Minibinder edits against a cyanobacterial peptide ABC transporter substrate-binding protein

The target was a peptide ABC transporter substrate-binding protein from Cyanophyceae, or possibly one domain of it. Its site combined an exposed strand, a neighbouring helix and the surrounding loops.

Target sequence: MSKNFLMFASETPSPGPIDTPSEQRLPDRESLRVLIIGSRRGVTGTIQTLHRLRFAEVREWSPLLPGPNPGEVMSILTRYILAD

Starting binder: SNIKNKGFDVIVDIILPEGADGRISRAQVREFLEAVRLVMRSAGISEAAFRRVERDIRLLRAEPERYREVEFAAPDLGIAIYVVARPAGAQ

Computed backbone of the complex, before any changes:
């Protein structure tokens, strides 16, 4: 007898007879990723320029992370756009 | 990778996932072109240079077997912009 039926007993209430996993969630659209890499001043200035030009809010960008080279930082914006 | 750091103060690296049809979407092209236009204009880059970048970005969608990356560099302004089309699972 399969023990996987009892694996639900690990934490899960018994599922209904005809359950489908809920999969519809937002966003179900494509994502755009922008990375800004460079000196702290260059990265911060670019983010502020994009804010001034109404492309993105400053808080949409990740905290400053270490960049690929010593002394560099980077920040990442992920933006979801409607497909098609 | 290392090419992105050659003498630039800041590098903008944009990654556009391809959809199920193997192409970056029209919505991504439209939204990203507006961002690129604003960055380039704010940096004082000419409209002609932007139009060349715009053409190349549209080729990423139109001919994905031939064009996988767009590179624009303005060393005198300390900025470079890279755009890469990647399969959705490769992020």
């Amino acid at each position: 007898m399969s023990k996987n039926f009892l694996m639900f007993a690990s934490e899960t209430p018994s599922p209904g007879p005809i359950d489908t996993p809920s999969e519809q969630r937002l966003p179900d659209r494509e994502s755009l990723r922008v990375l800004i890499i460079g000196s702290r001043r260059g990265v911060t200035g670019t983010i502020q320029t994009l804010h001034r030009l109404r492309f993105a809010e400053v808080r949409e960008w990740s905290p400053l992370l270490p960049g690929p080279n010593p002394g560099e930082v980077m920040s990442i914006l992920t933006r979801y756009i409607l497909a098609d | 990778s290392n090419i992105k750091n050659k003498g630039f103060d800041v590098i903008v690296d944009i990654i556009l996932p391809e959809g199920a049809d193997g192409r970056i979407s029209r919505a991504q092209v439209r939204e990203f072109l507006e961002a690129v236009r604003l960055v380039m204009r704010s940096a004082g880059i000419s409209e002609a240079a932007f139009r060349r970048v715009e053409r190349d970005i549209r080729l990423l969608r139109a001919e994905p077997e031939r064009y996988r990356e767009v590179e624009f560099a303005a060393p005198d302004l300390g900025i470079a912009i890279y755009v890469v089309a990647r399969p959705a699972g490769a992020q």

The starting binder's first strand paired with the target's, with backbone hydrogen bonds from Ile11, Asp13 and Ile15 to target Ile37, Leu35 and Arg33. Its first helix lay against target Leu32, Leu50, Leu53 and Phe55. All structures and outcomes here were predictions, with no affinity measurements behind them. Each round edited the template, meaning the best design so far.

Round 1. D9L replaced a binder loop aspartate that hydrogen-bonded to target Ser39, partly backbone to backbone. The variant scored below the template and had no reliable pose. Losing the side chain's ability to hydrogen-bond may have been the cost.

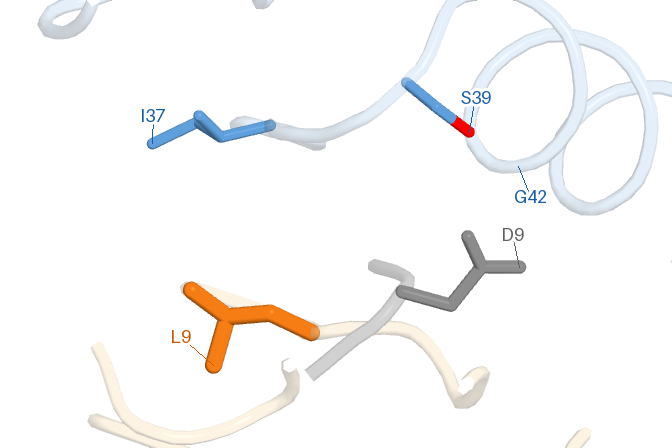
D9L overlaid on the template's pose, with the old side chain gray, the new one orange and target Ile37, Ser39 and Gly42 blue. Throughout, dashed lines are the polar contacts of just the one model drawn; some don't hold up in repeat predictions, and the text doesn't count them.

Round 2. D9E lengthened the same partner of target Ser39 while keeping its charge. It ranked lower. Its placement was uncertain, but charge alone seemed insufficient in this template.

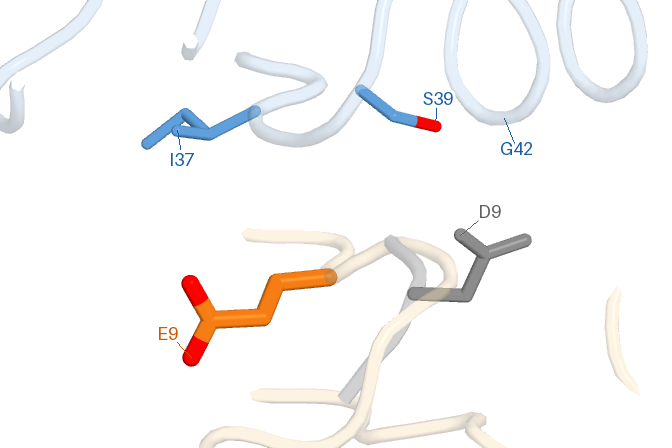
D9E overlaid on the template's pose, with target Ile37, Ser39 and Gly42.

Round 3. D13P changed a binder strand residue whose backbone paired with target Leu35. The edit was predicted to weaken binding, and no dependable pose emerged. Proline lacks an amide hydrogen and probably disrupted the pairing.

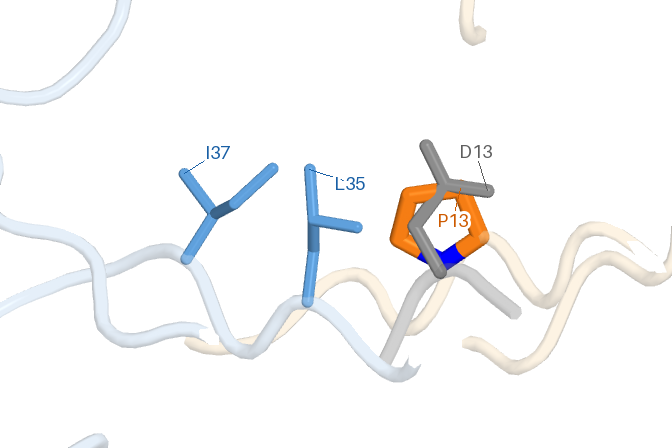
D13P overlaid on the template's pose, with target Leu35 and Ile37.

Round 4. D9K reversed the charge of the aspartate bonded to target Ser39. It scored below the template and could not be placed reliably. A long, positive side chain presumably could not reproduce aspartate's hydrogen bonding.

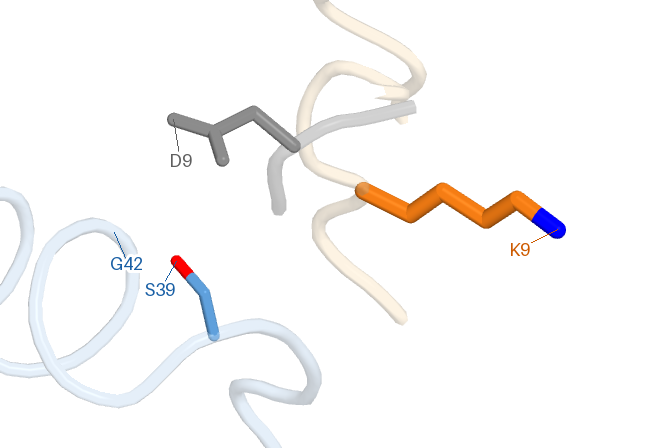
D9K overlaid on the template's pose, with target Ser39 and Gly42.

Round 5. V10Y put an aromatic ring where the binder's strand rested against target Gly42. The design ranked lower, with its pose unresolved. Glycine lets a partner approach a helix closely, so there may have been too little room for tyrosine.

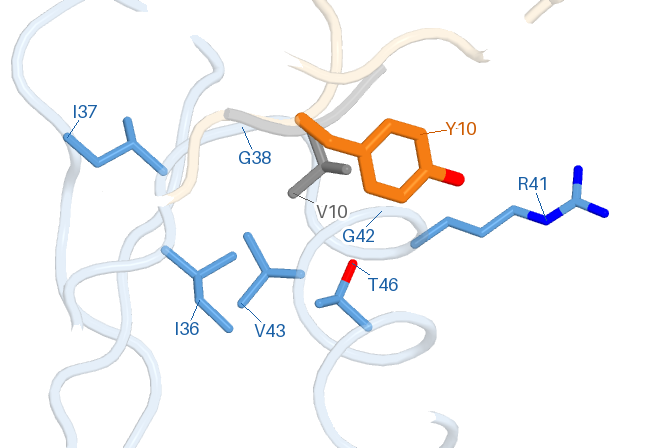
V10Y among target Ile36, Gly38, Gly42, Val43 and Thr46.

Round 6. A35L enlarged a binder helix residue that touched target Phe55. This was predicted to strengthen binding, and the variant became the template. Leu35 kept that contact, probably covering the ring better than a methyl group could. Binder Ile14 also reached target Leu32, and binder Ser42 met target Leu53. The binder gave up Asp9's backbone bond to target Ser39, Glu31's salt bridge to target Arg79 and Val39's contact with target Leu50.

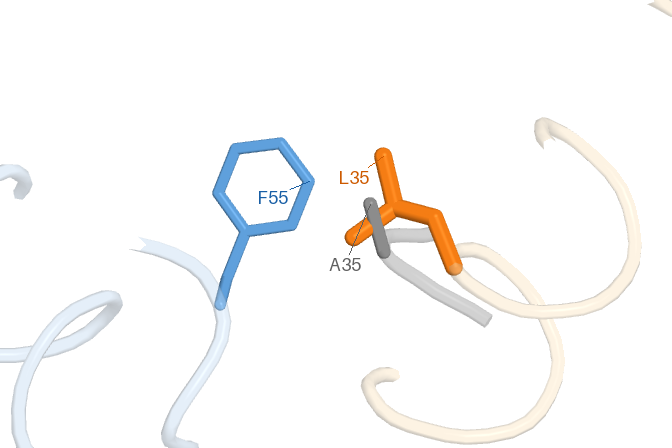
A35L beside target Phe55.

Round 7. E31P replaced a binder helix glutamate that now lay against target Ile81. It scored far below the template and yielded no trustworthy pose. Proline likely distorted the helix that presented several interface residues.

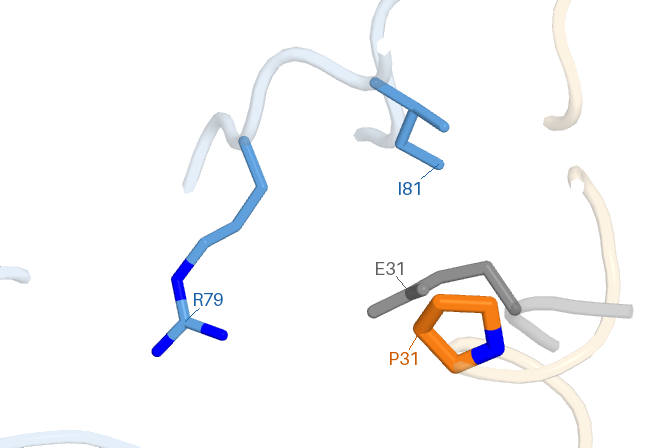
E31P with target Arg79 and Ile81.

Round 8. Q28F changed a binder helix glutamine that touched target Glu30 and hydrogen-bonded to the backbone of target Ser31. Predicted binding diminished sharply, and the pose was uncertain. Phenylalanine could not supply that bond, which may have helped position the helix.

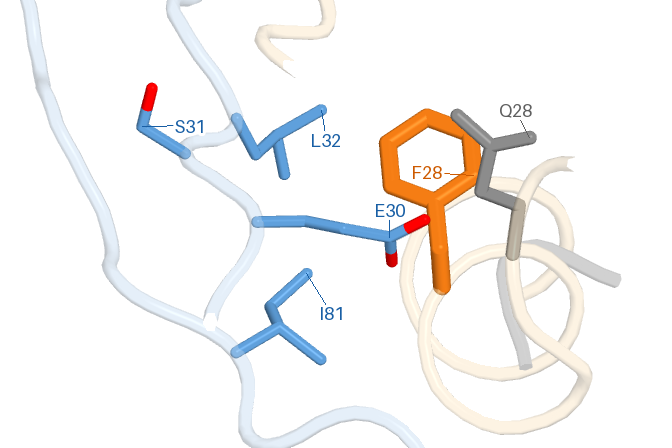
Q28F with target Glu30, Ser31, Leu32 and Ile81.

Round 9. A27M extended a binder helix alanine that only grazed target Glu30 and the target's tail, Ile81 to Asp84. The variant ranked far lower. Met27 merely brushed target Leu82 and Asp84, and the binder shifted. Its Asp9 regained the backbone bond and its Leu35 reached target Val34 and Leu50, but its Ser25 lost a hydrogen bond to target Glu30, and its recent Ile14 and Ser42 contacts disappeared. The extra bulk may have forced a poorer fit.

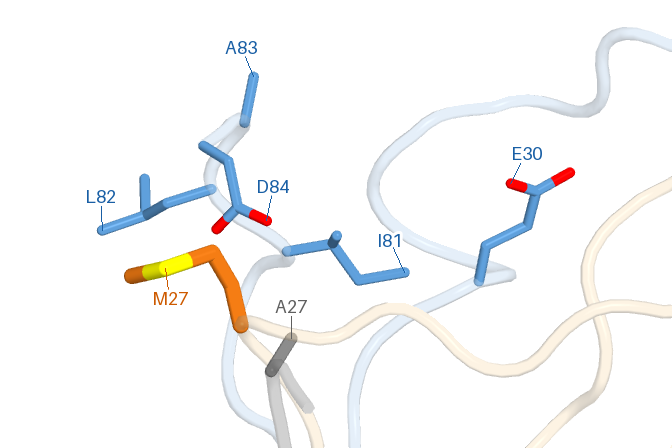
A27M with target Glu30 and Ile81 through Asp84.

Round 10. I15D placed an acid at a binder strand position paired with the backbone of target Arg33. It was predicted to weaken binding greatly, leaving no credible pose. Aspartate favors strands much less than isoleucine does, which probably outweighed any attraction to the arginine.

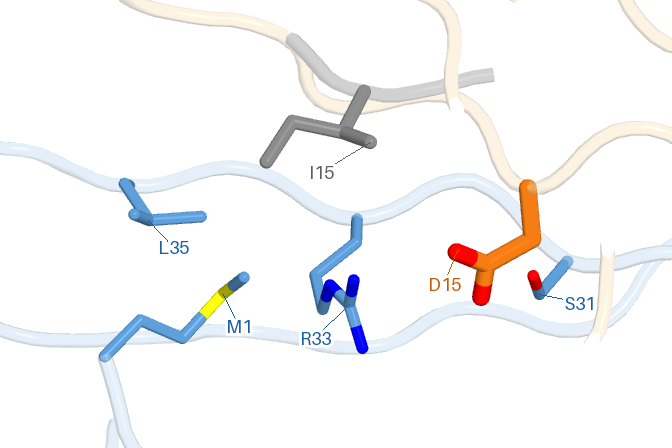
I15D overlaid on the template's pose, with target Met1, Ser31, Arg33 and Leu35.

Round 11. I15R put a positive charge at the same position opposite target Arg33. It scored below the template. The backbone bond survived, and binder Val12, Glu31 and Phe32 gained contacts with target Ile36, Arg79 and Leu32, respectively. These did not explain the decline, though charge repulsion or the loss of a branched, strand-favoring side chain might.

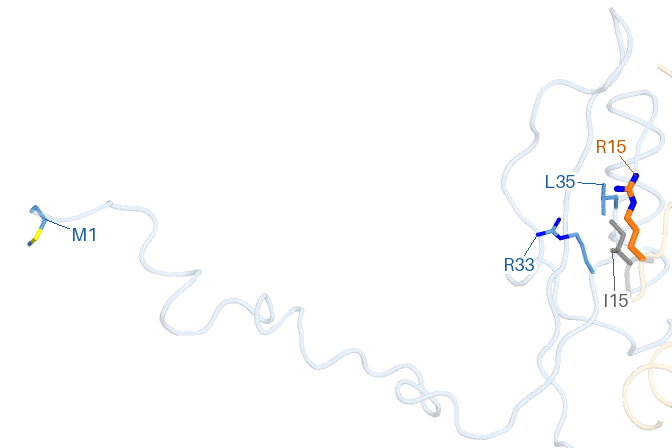
I15R with target Met1, Arg33 and Leu35.

Round 12. D9L was applied to the A35L template, where Asp9 only skimmed target Ile37, Gly38 and Ser39. It ranked far lower, without a reliable pose. Such faint contacts hardly accounted for this; perhaps the loop itself preferred an acidic residue.

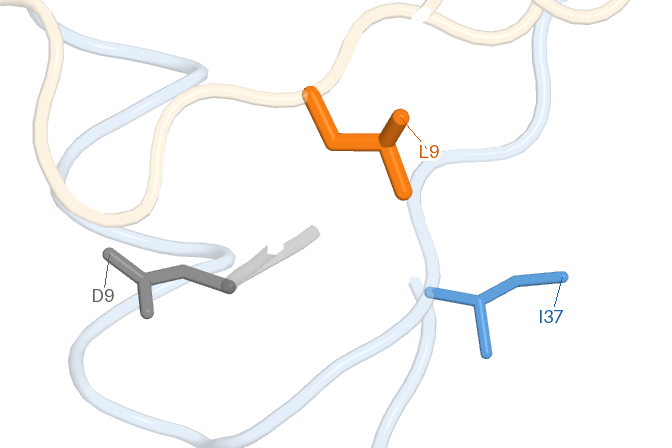
D9L overlaid on the template's pose, with target Ile37.

Round 13. S25Y replaced the binder loop serine that hydrogen-bonded to target Glu30. The edit was predicted to diminish binding severely. No pose was dependable, but tyrosine's hydroxyl likely sat too far from the backbone to preserve the bond.

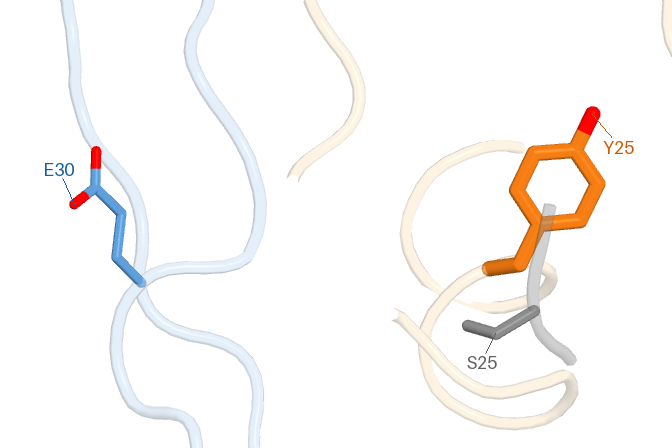
S25Y beside target Glu30.

Round 14. D9E lengthened the aspartate lying loosely along target Ile37 to Ser39. It scored about level with the template, which was retained. Glu9 hydrogen-bonded to target Ser39 and the backbone of Gly42, also packing against that glycine, and binder Glu31 regained its salt bridge. The new bonds may only have offset the cost of ordering a longer side chain. Compared with round 2, this showed that an edit's effect could depend on the template.

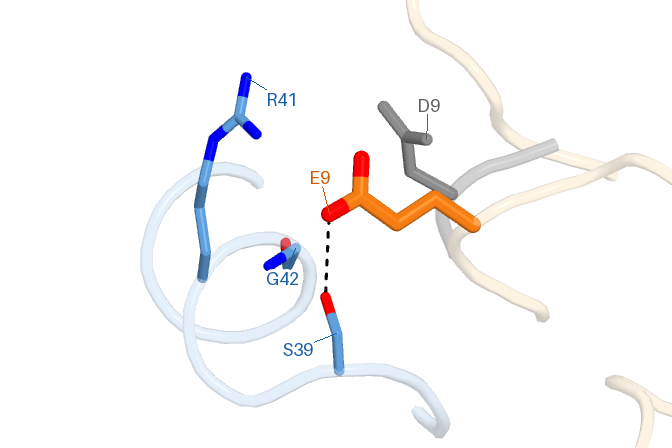
D9E with target Ser39, Arg41 and Gly42.

Round 15. K4Y changed a binder loop lysine with no lasting target contact. The design ranked higher and became the template, now K4Y/A35L. Tyr4 had no consistent partner either, although binder Glu31 gained packing against target Leu32 and the salt bridge to target Arg79. The benefit may have been indirect, since local contacts did not explain it.

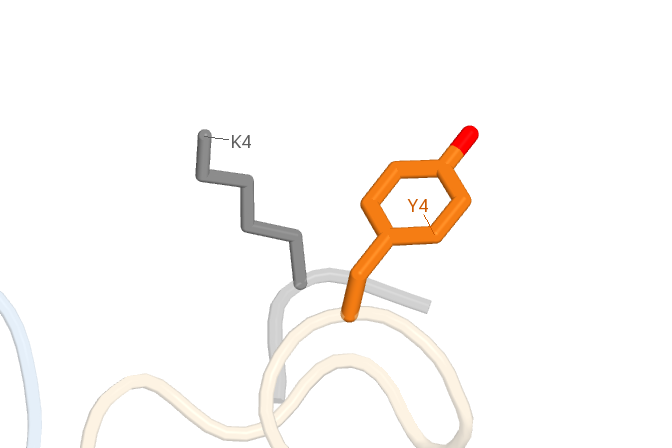
K4Y, with no target residue near enough to draw.

Round 16. P17N replaced a binder loop proline in marginal contact with target Ser31. It scored far below the template. Asn17 hydrogen-bonded to that serine, and binder Arg86 no longer sat near the like-charged target Arg33. Both changes looked helpful, so the cause may instead have been lost rigidity at the strand's end.

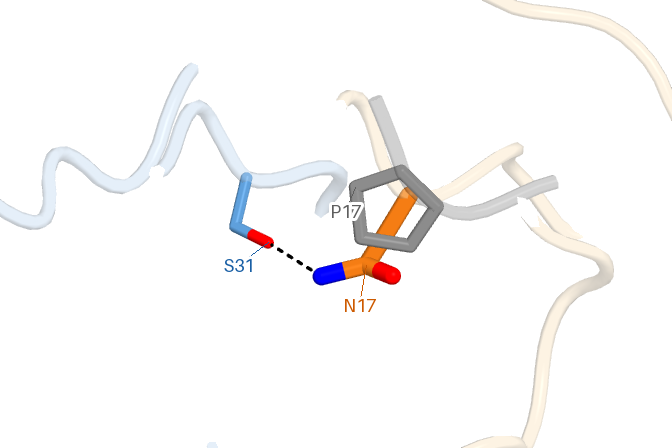
P17N beside target Ser31.

Round 17. E34R reversed the charge of a binder helix residue without a stable target partner. It was predicted to boost binding greatly and was kept. The pose shifted, bringing binder Val10 and Val12 against target Ile36 and binder Ile79 against target Gly45, while binder Arg86 moved clear of target Arg33. Arg34 itself lay near target Arg79, normally a repulsive arrangement, so the gain more plausibly came from the repositioning.

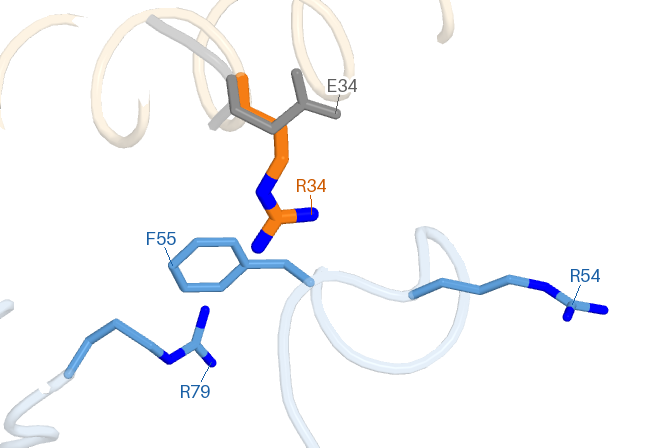
E34R with target Arg54, Phe55 and Arg79.

The best design, K4Y/E34R/A35L, ranked far higher than the start: SNIYNKGFDVIVDIILPEGADGRISRAQVREFLRLVRLVMRSAGISEAAFRRVERDIRLLRAEPERYREVEFAAPDLGIAIYVVARPAGAQ

Its interface was modelled with confidence. There, binder Tyr4 packed against and hydrogen-bonded to target Glu72, and binder Arg30 formed a salt bridge with target Asp84.

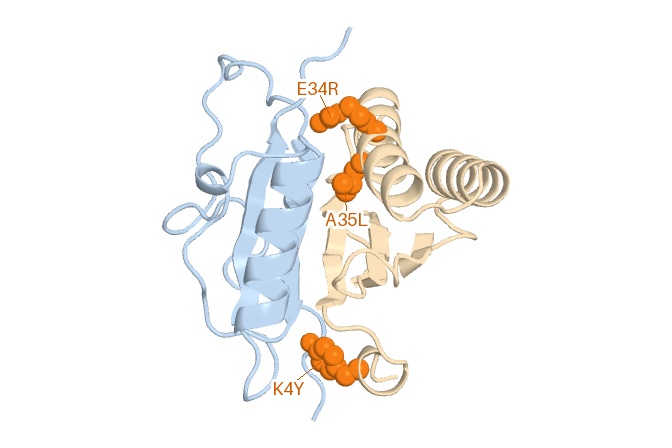
The final complex, with the target pale blue, the binder pale orange and side chains that differ from the start as orange spheres.

Overall, the predictions favored a binder strand paired through positions 11, 13 and 15 with target Ile37, Leu35 and Arg33, supported by aliphatic side chains at 10, 12, 14 and 16. On the binder's helix, they favored leucine at 35, which joined Leu38 against target Phe55. Polar anchors accompanied this packing: binder Ser25, Gln28 and Glu31 engaged target Glu30, Ser31 and Arg79. The preferred binder also had an acid at 9, isoleucine at 15, proline at 17, tyrosine at 4 and arginine at 34, for less certain reasons. The predictions disfavored proline within the strand or helix, bulky replacements at 10, 25, 27 and 28, either charge at 15, and leucine or lysine at 9.